Researcher: How does a small helical binder cover exposed leucines and aromatic rings while accommodating the arginines and lysine around them? That is the problem at this site on a bacterial family 1 glycosyl transferase.

Target sequence: MKIAYVAVKGLPKGGGIEKVTEELGSRLVAKGHEVVVYSSRDYGTCGGTYKGMEIRAVPSINTKTLHKLSICYNATIDVLRSSDIDLVHVHAVGPSAFSIFPRLKGIPTVVQTHGLEWKRDKWGLIGKTFLRLSDYSVAYFPNKATSVSKVQKKYYEDRFGREVVYIPNGVSPTQHRAPNWIIEKGLMPGKFIFFAARLVEEKGAHYLIRAFRALKTDMKLVIAGDAAHSEGYKAHLKELAGEDARIIFPGFVTGAPMEELFSNAYLFCLPSTVEGLPVALLEAMNYGNCCVSSDIPENLEAAGEHGYVFRNRDVNDLRRVLGDLIVNPDKVMVKRKAAQEHVRRNYSWDSVADQFEELYMSLVKKNSVMTACAGMS

Starting minibinder, the initial parent sequence: SPKEEEIEEIIDGIVDGLENGDFSDDQRKVALNILRIYEYMKESGDLEFVLFYLIFSYHFLLNFV

Predicted starting complex, target first:
Amino acid sequence: MKIAYVAVKGLPKGGGIEKVTEELGSRLVAKGHEVVVYSSRDYGTCGGTYKGMEIRAVPSINTKTLHKLSICYNATIDVLRSSDIDLVHVHAVGPSAFSIFPRLKGIPTVVQTHGLEWKRDKWGLIGKTFLRLSDYSVAYFPNKATSVSKVQKKYYEDRFGREVVYIPNGVSPTQHRAPNWIIEKGLMPGKFIFFAARLVEEKGAHYLIRAFRALKTDMKLVIAGDAAHSEGYKAHLKELAGEDARIIFPGFVTGAPMEELFSNAYLFCLPSTVEGLPVALLEAMNYGNCCVSSDIPENLEAAGEHGYVFRNRDVNDLRRVLGDLIVNPDKVMVKRKAAQEHVRRNYSWDSVADQFEELYMSLVKKNSVMTACAGMS
Amino acid sequence: SPKEEEIEEIIDGIVDGLENGDFSDDQRKVALNILRIYEYMKESGDLEFVLFYLIFSYHFLLNFV
Repeated sequence: MKIAYVAVKGLPKGGGIEKVTEELGSRLVAKGHEVVVYSSRDYGTCGGTYKGMEIRAVPSINTKTLHKLSICYNATIDVLRSSDIDLVHVHAVGPSAFSIFPRLKGIPTVVQTHGLEWKRDKWGLIGKTFLRLSDYSVAYFPNKATSVSKVQKKYYEDRFGREVVYIPNGVSPTQHRAPNWIIEKGLMPGKFIFFAARLVEEKGAHYLIRAFRALKTDMKLVIAGDAAHSEGYKAHLKELAGEDARIIFPGFVTGAPMEELFSNAYLFCLPSTVEGLPVALLEAMNYGNCCVSSDIPENLEAAGEHGYVFRNRDVNDLRRVLGDLIVNPDKVMVKRKAAQEHVRRNYSWDSVADQFEELYMSLVKKNSVMTACAGMS
Repeated sequence: SPKEEEIEEIIDGIVDGLENGDFSDDQRKVALNILRIYEYMKESGDLEFVLFYLIFSYHFLLNFV
């Protein structure tokens, strides 16, 4: 079948939605499907083919508020003018309203939610209306919506009484990397606690810094990430760290350096207060890390029995858990293998692609039956 | 209520278009899909959102299909 992906900025680069599109779309092509990705002319590949996917570049308004909206608008126009699209897949809650147009034209339509994107801080009458419509759009406009966590599946089903299909994201295969770049940063294998996320309040790095500073240890703490839209929060994190030389802020880290950090950490900590799917936690587990996370439902779903937890927003409880693990390496070791096995079994991109293919096939088959019945009347 | 009356008026307009044959083949397909989505959306009990959906969808049917 020919599948159109909408609400993507561009490939090969971009954020989490672009990563999902690449991993899912390339596997669907390998299964014999045609995949069309609508993206901005001003971002990534301008036309052509990427990993077997057709790139359809569309005009965009390159401002913070209009970029995604304009891409989705122009993609939707092209979908409605095309006669060869069998199914439309719209990413995320905000863009989900655009699913109504192919849906009304009788094209099978899927909305994939990616967690908490609708919690943006643009509050006013228009913003409140948009948030209300976005929740309704997910529930009512597509043939089916998917969620990346069972927690979010339950939220939509309880609120709207409509089925939402649970399909998580996958994690990429890992490669262990010997220490090289981390040695240059003054880090020793097995002698640092690792955090990696965007430096925003909901990821909770400030809880970790406060807890760590209360510990008497020669361990280092690595706070990897950037704060492109949260520079005040990054400055606050550095104030909390003070003159503690054990705390290192390497900035935005990718590639081999990031693989070294995941491969050589003593433990990984994600003290997040809000998650959709805790991808950094799953990635750390896939590297065989012992993980410590807050006890929010999304973190418990991802790692609960395969890692350690602390009470959400509780610095003293985090300090207690970290302090115990620092002096008990056997407790750390026992979780490393269990974490890796859990993630590799339950969060593979091959399994995700199989589940989306099954969903797409069910919607296209059901649509053919309904079209035949309407043609008989 | 005024919202229920406006909902009924839009639905009646769509049904009349289907029954008397004023719609093109493409418009008939869209009209049927508007009604299908309405059938399960009305179970929400949120008349404001149902009305908003119908106003927007009917405008799309008449002006863009």

Modeller: It has to shelter hydrophobic surface from water without leaving buried polar groups unpaired. All structures and effects on binding discussed here are computed, not measured.

Researcher: What does Phe49Ser do in the binder's third helix?

Modeller: It is predicted to impair binding severely. Phe49 rests against the target's Leu133 and Tyr136, whereas the serine variant cannot be placed reliably. A small polar side chain probably leaves that patch uncovered, so Phe49 stays.

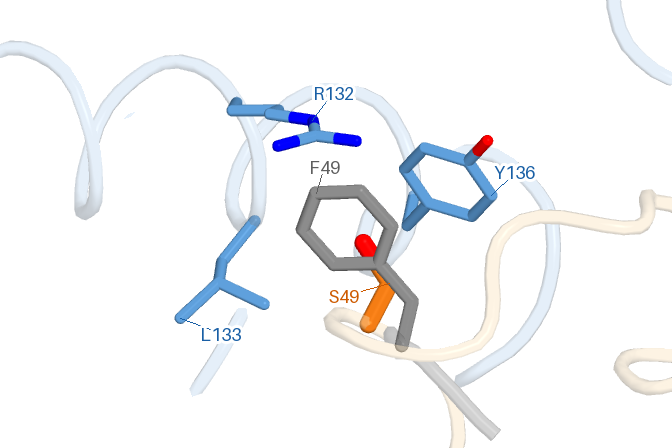
Phe49Ser, with the old side chain gray, the new one orange, and target Arg132, Leu133 and Tyr136 blue. The close-ups each come from a single predicted structure, whose polar contacts are dashed; the description keeps to bonds found in a majority of the models.

Researcher: And Phe56Leu, farther along that helix?

Modeller: Predicted binding is much stronger, and Leu56 enters the parent sequence. Both side chains touch target Phe101, but other contacts change. Binder Phe49 and Phe52 leave target Leu133 and gain Tyr140 and Phe141, respectively, while binder Phe64 reaches target Ile77. The smaller leucine may let the helix settle more favorably.

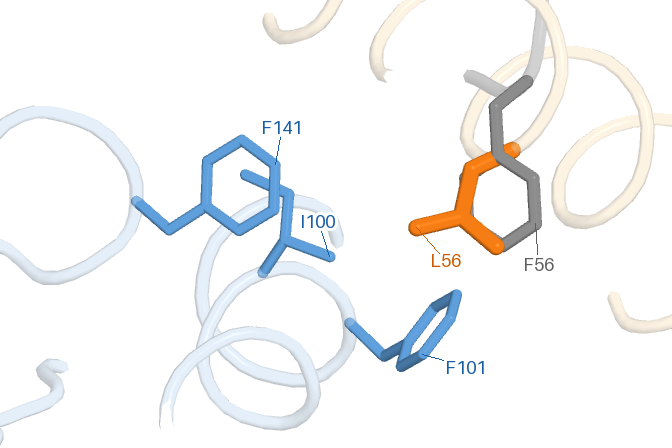
Phe56Leu beside target Ile100, Phe101 and Phe141.

Researcher: What about its isomer, Leu56Ile?

Modeller: Predicted binding is essentially unchanged, so leucine remains. Isoleucine meets target Phe141 instead of Phe101, suggesting that either aliphatic shape can find an aromatic partner here.

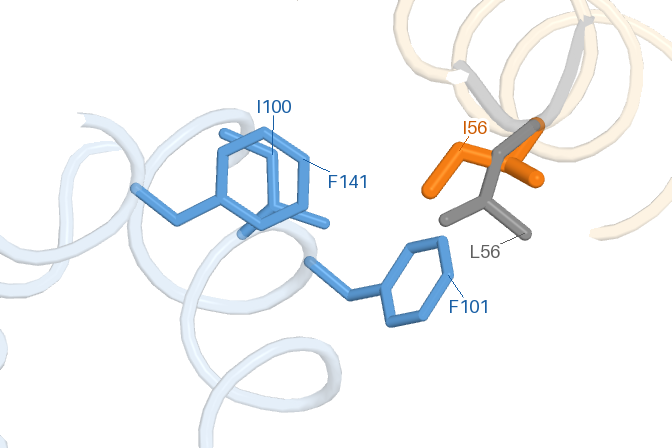
Leu56Ile with target Ile100, Phe101 and Phe141.

Researcher: How does Asp46Phe fare, in the binder's loop between the second and third helices?

Modeller: It is predicted to destabilize the complex greatly. Asp46 lies against target Tyr136 and hydrogen-bonds to it; with phenylalanine, no dependable arrangement emerges. Losing that bond or crowding the loop could be responsible. Aspartate is retained.

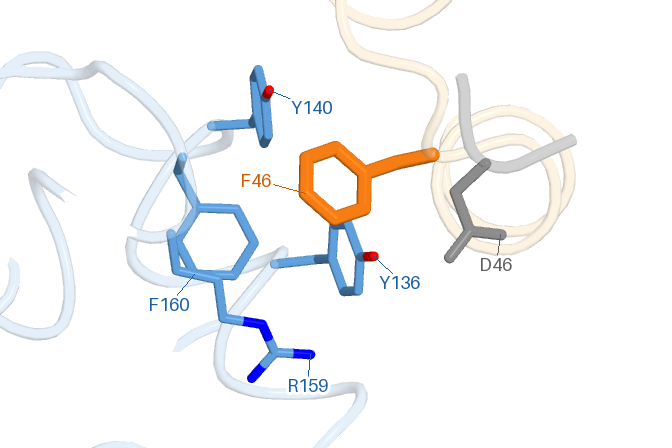
The Asp46Phe variant laid onto the parent's pose, near target Tyr136, Tyr140, Arg159 and Phe160.

Researcher: What happens with Tyr40Gln in the second helix?

Modeller: It is predicted to leave binding about the same, and tyrosine stays. In this parent, Tyr40 only grazes target Tyr140 and Arg162. Glutamine brushes those and Arg103, so it seems to exchange one marginal interaction for another.

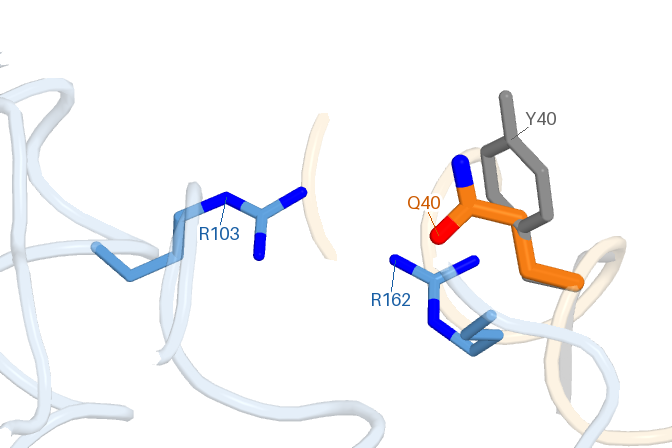
Tyr40Gln near target Arg103 and Arg162.

Researcher: And Met41Tyr, next door?

Modeller: Predicted binding is far weaker, so the replacement is dropped. Met41 fits against target Tyr140 and Phe141, but the variant's placement is uncertain. A rigid ring may be too bulky for that space.

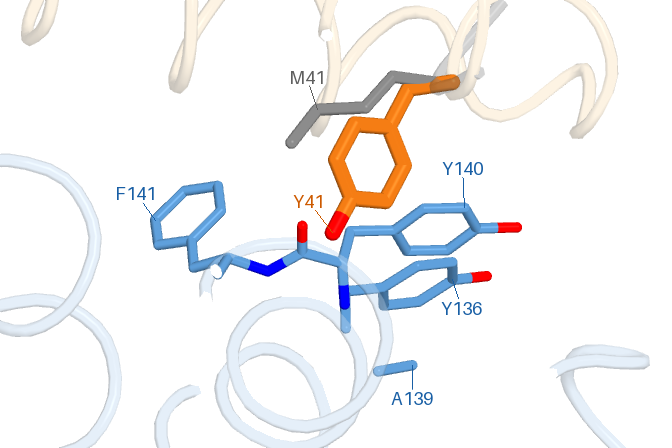
The Met41Tyr variant overlaid on the parent's pose, with target Tyr136, Tyr140 and Phe141.

Researcher: What does Asn33Leu do, earlier in that helix?

Modeller: It is predicted to impair binding sharply, and Asn33 stays. Asparagine touches target Leu104 and hydrogen-bonds to its backbone. Leucine keeps the contact but cannot form the bond. The binder shifts, and its Val30 and Phe60 lose target Lys105, suggesting that the bond helps position it.

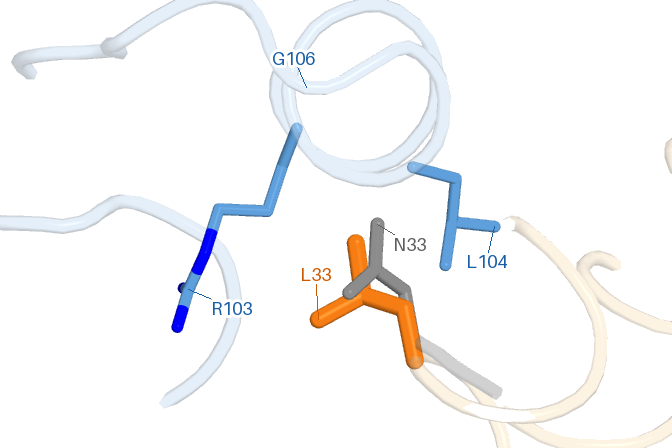
Asn33Leu beside target Arg103, Leu104 and Gly106.

Researcher: How about Val65Asp at the binder's C-terminus?

Modeller: Predicted binding is much weaker, so valine is kept. Val65 only skims target Lys105, and aspartate finds no lasting partner. The binder moves: its Val30 loses target Leu104 and Lys105, and its Asn33 no longer nestles against Leu104. The local contacts do not explain so large an effect.

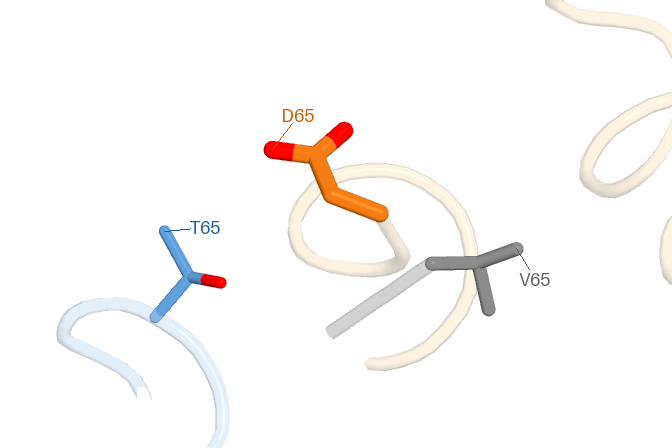
Val65Asp, with the old binder laid onto the new pose and target Thr65 shown.

Researcher: What about Asn33His?

Modeller: This variant is predicted to destabilize the complex and is set aside. Histidine preserves both the contact with target Leu104 and the backbone hydrogen bond. Binder Ser44 also gains target Tyr136, and binder Asp46 and Glu48 form salt bridges with target Arg132. These contacts leave the decline unexplained, but the hydrogen bond alone is apparently not enough.

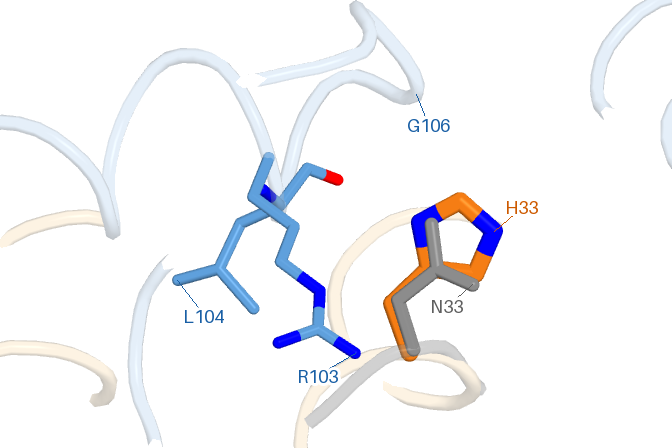
Asn33His with target Arg103, Leu104 and Gly106.

Researcher: And Met41Val?

Modeller: It is predicted to improve binding, and Val41 joins the parent sequence. Valine keeps methionine's contact with target Tyr140 but gives up Phe141. Meanwhile, binder Ile37 meets target Ile100, binder Ser44 meets target Tyr136, and binder Asp46 forms a salt bridge with target Arg132. Together with the tyrosine result, this suggests that a compact residue lets its neighbors approach.

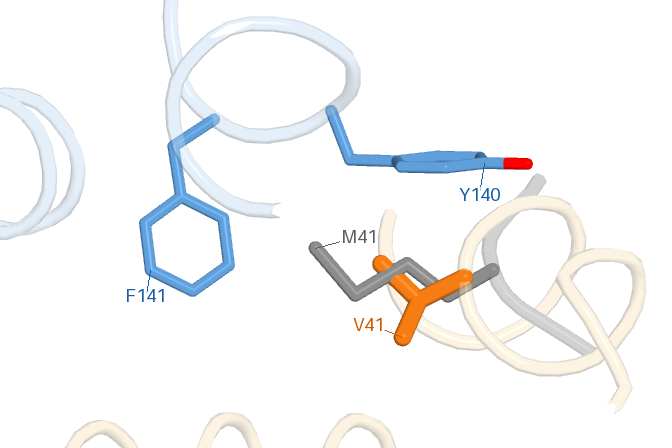
Met41Val beside target Tyr140 and Phe141.

Researcher: What follows from Glu48Trp in the third helix?

Modeller: Predicted binding is far weaker, and glutamate remains. Glu48 forms a salt bridge with target Arg132, while the tryptophan variant has no trustworthy docking position. Both the lost charge and the added bulk may contribute.

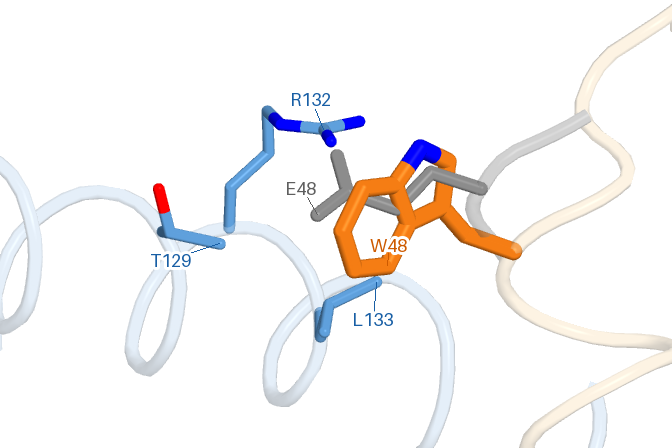
The Glu48Trp variant superimposed on the parent's pose, near target Thr129, Arg132 and Leu133.

Researcher: How does Tyr53Trp compare, in the same helix?

Modeller: It is predicted to impair binding greatly, so Tyr53 stays. Either ring contacts target Ile100 and Phe141, and binder Leu56 now reaches both. However, binder Ile37, Ser44 and Phe49 lose target Ile100, Tyr136 and Leu133, respectively. The larger ring probably disturbs the fit of both helices.

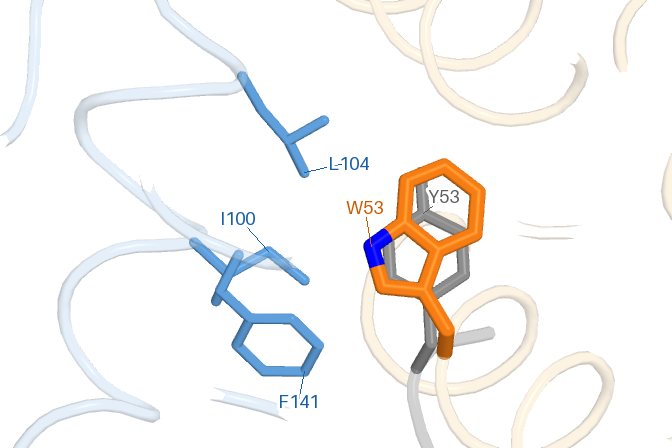
Tyr53Trp among target Ile100, Leu104 and Phe141.

Researcher: And Phe60Trp, toward that helix's end?

Modeller: Predicted binding is much weaker, and the parent keeps Phe60. Phenylalanine sits among target Leu80, Phe101, Leu104 and Lys105; tryptophan retains all but Lys105. That difference hardly accounts for the drop, though the indole may fit less well.

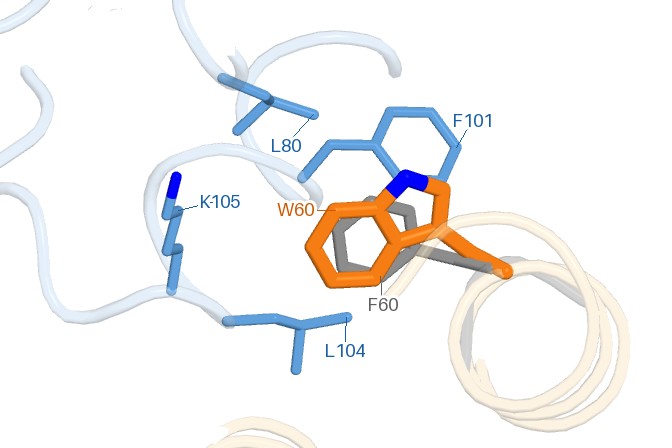
Phe60Trp with target Leu80, Phe101, Leu104 and Lys105.

Researcher: What does Ile34Val do in the second helix?

Modeller: It is predicted to destabilize the complex severely, so isoleucine stays. Ile34 leans on target Leu104, and the valine variant cannot be positioned with confidence. Valine is just a methylene smaller, which suggests that reach matters here.

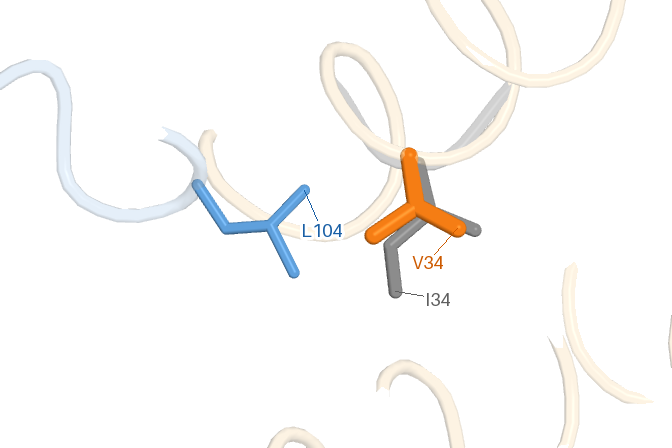
The Ile34Val variant laid onto the parent's pose beside target Leu104.

Researcher: What about Tyr40Glu?

Modeller: It is predicted to stabilize the complex and is carried forward. In this parent, Tyr40 hydrogen-bonds to target Arg103 and touches Tyr140 and Arg162. Glutamate forms salt bridges with both arginines, although binder Val41 loses target Tyr140. Since neutral glutamine makes little difference in an earlier parent, the charge is probably what helps.

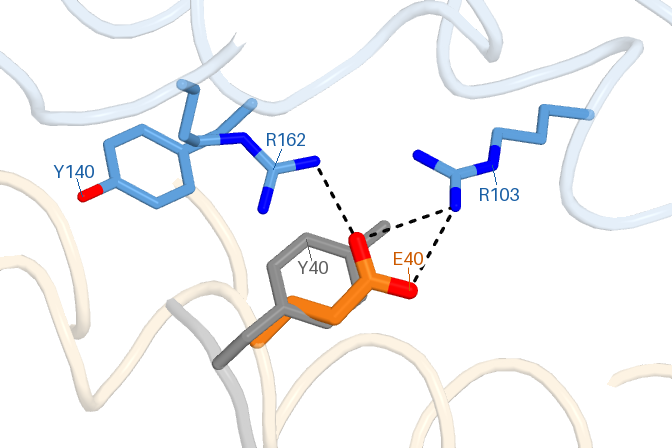
Tyr40Glu with target Arg103, Tyr140 and Arg162.

Researcher: And Ser44Trp, a helical turn along?

Modeller: Predicted binding is weaker, so serine stays. Ser44 touches target Tyr136 and Tyr140. Tryptophan keeps only Tyr140, adding a hydrogen bond to it. Binder Val30 gains target Lys105, but binder Ile37 loses target Ile100. The bulk may cost more than the new bond repays.

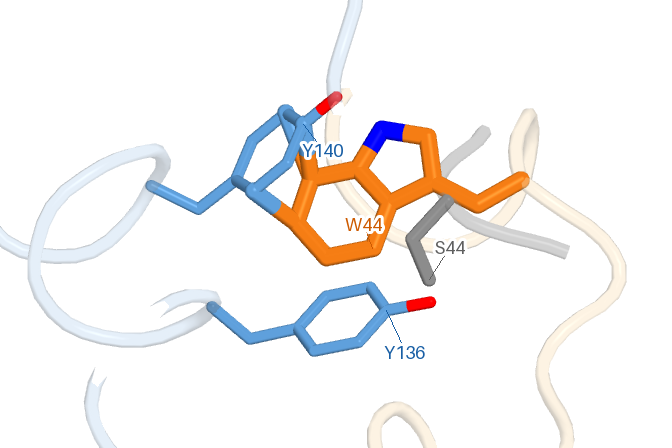
Ser44Trp beside target Tyr136 and Tyr140.

Researcher: Which variant ranks highest overall?

Modeller: The one combining Tyr40Glu, Met41Val and Phe56Leu, whose predicted binding is much stronger than the starting design's and whose interface is modelled with confidence.

Final sequence: SPKEEEIEEIIDGIVDGLENGDFSDDQRKVALNILRIYEEVKESGDLEFVLFYLILSYHFLLNFV

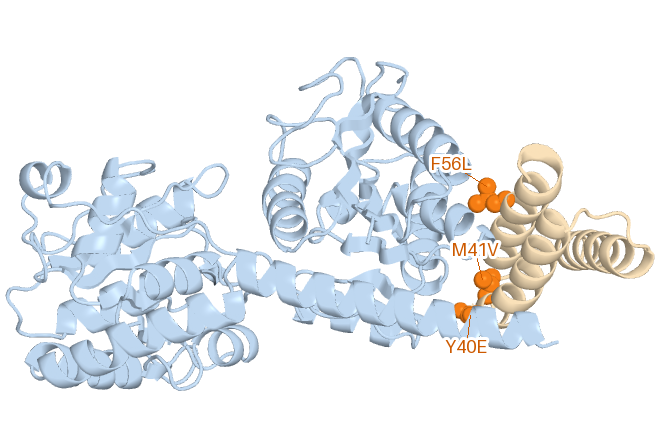
The final complex, with the target pale blue, the binder pale orange and side chains differing from the start as orange spheres.

Researcher: What does this target want from a binder?

Modeller: The predictions favor a closely fitted hydrophobic center. Binder Phe49, Phe52, Tyr53 and Phe60 cover the surface running from target Leu133 and Phe141 to Phe101 and Leu104, while binder Ile34 and Ile37 meet target Leu104 and Ile100. Binder position 56 favors leucine or isoleucine, and positions 41 and 44 favor compact residues.

Around that center, they favor matched polar groups: binder Asn33 for the backbone of target Leu104, binder Glu40 for target Arg103 and Arg162, and binder Asp46 and Glu48 for target Arg132. On the binder, they argue against shrinking Ile34 or Phe49, leucine or histidine at 33, aromatic rings at 41 or 46, aspartate at 65, and tryptophan at 44, 48, 53 or 60.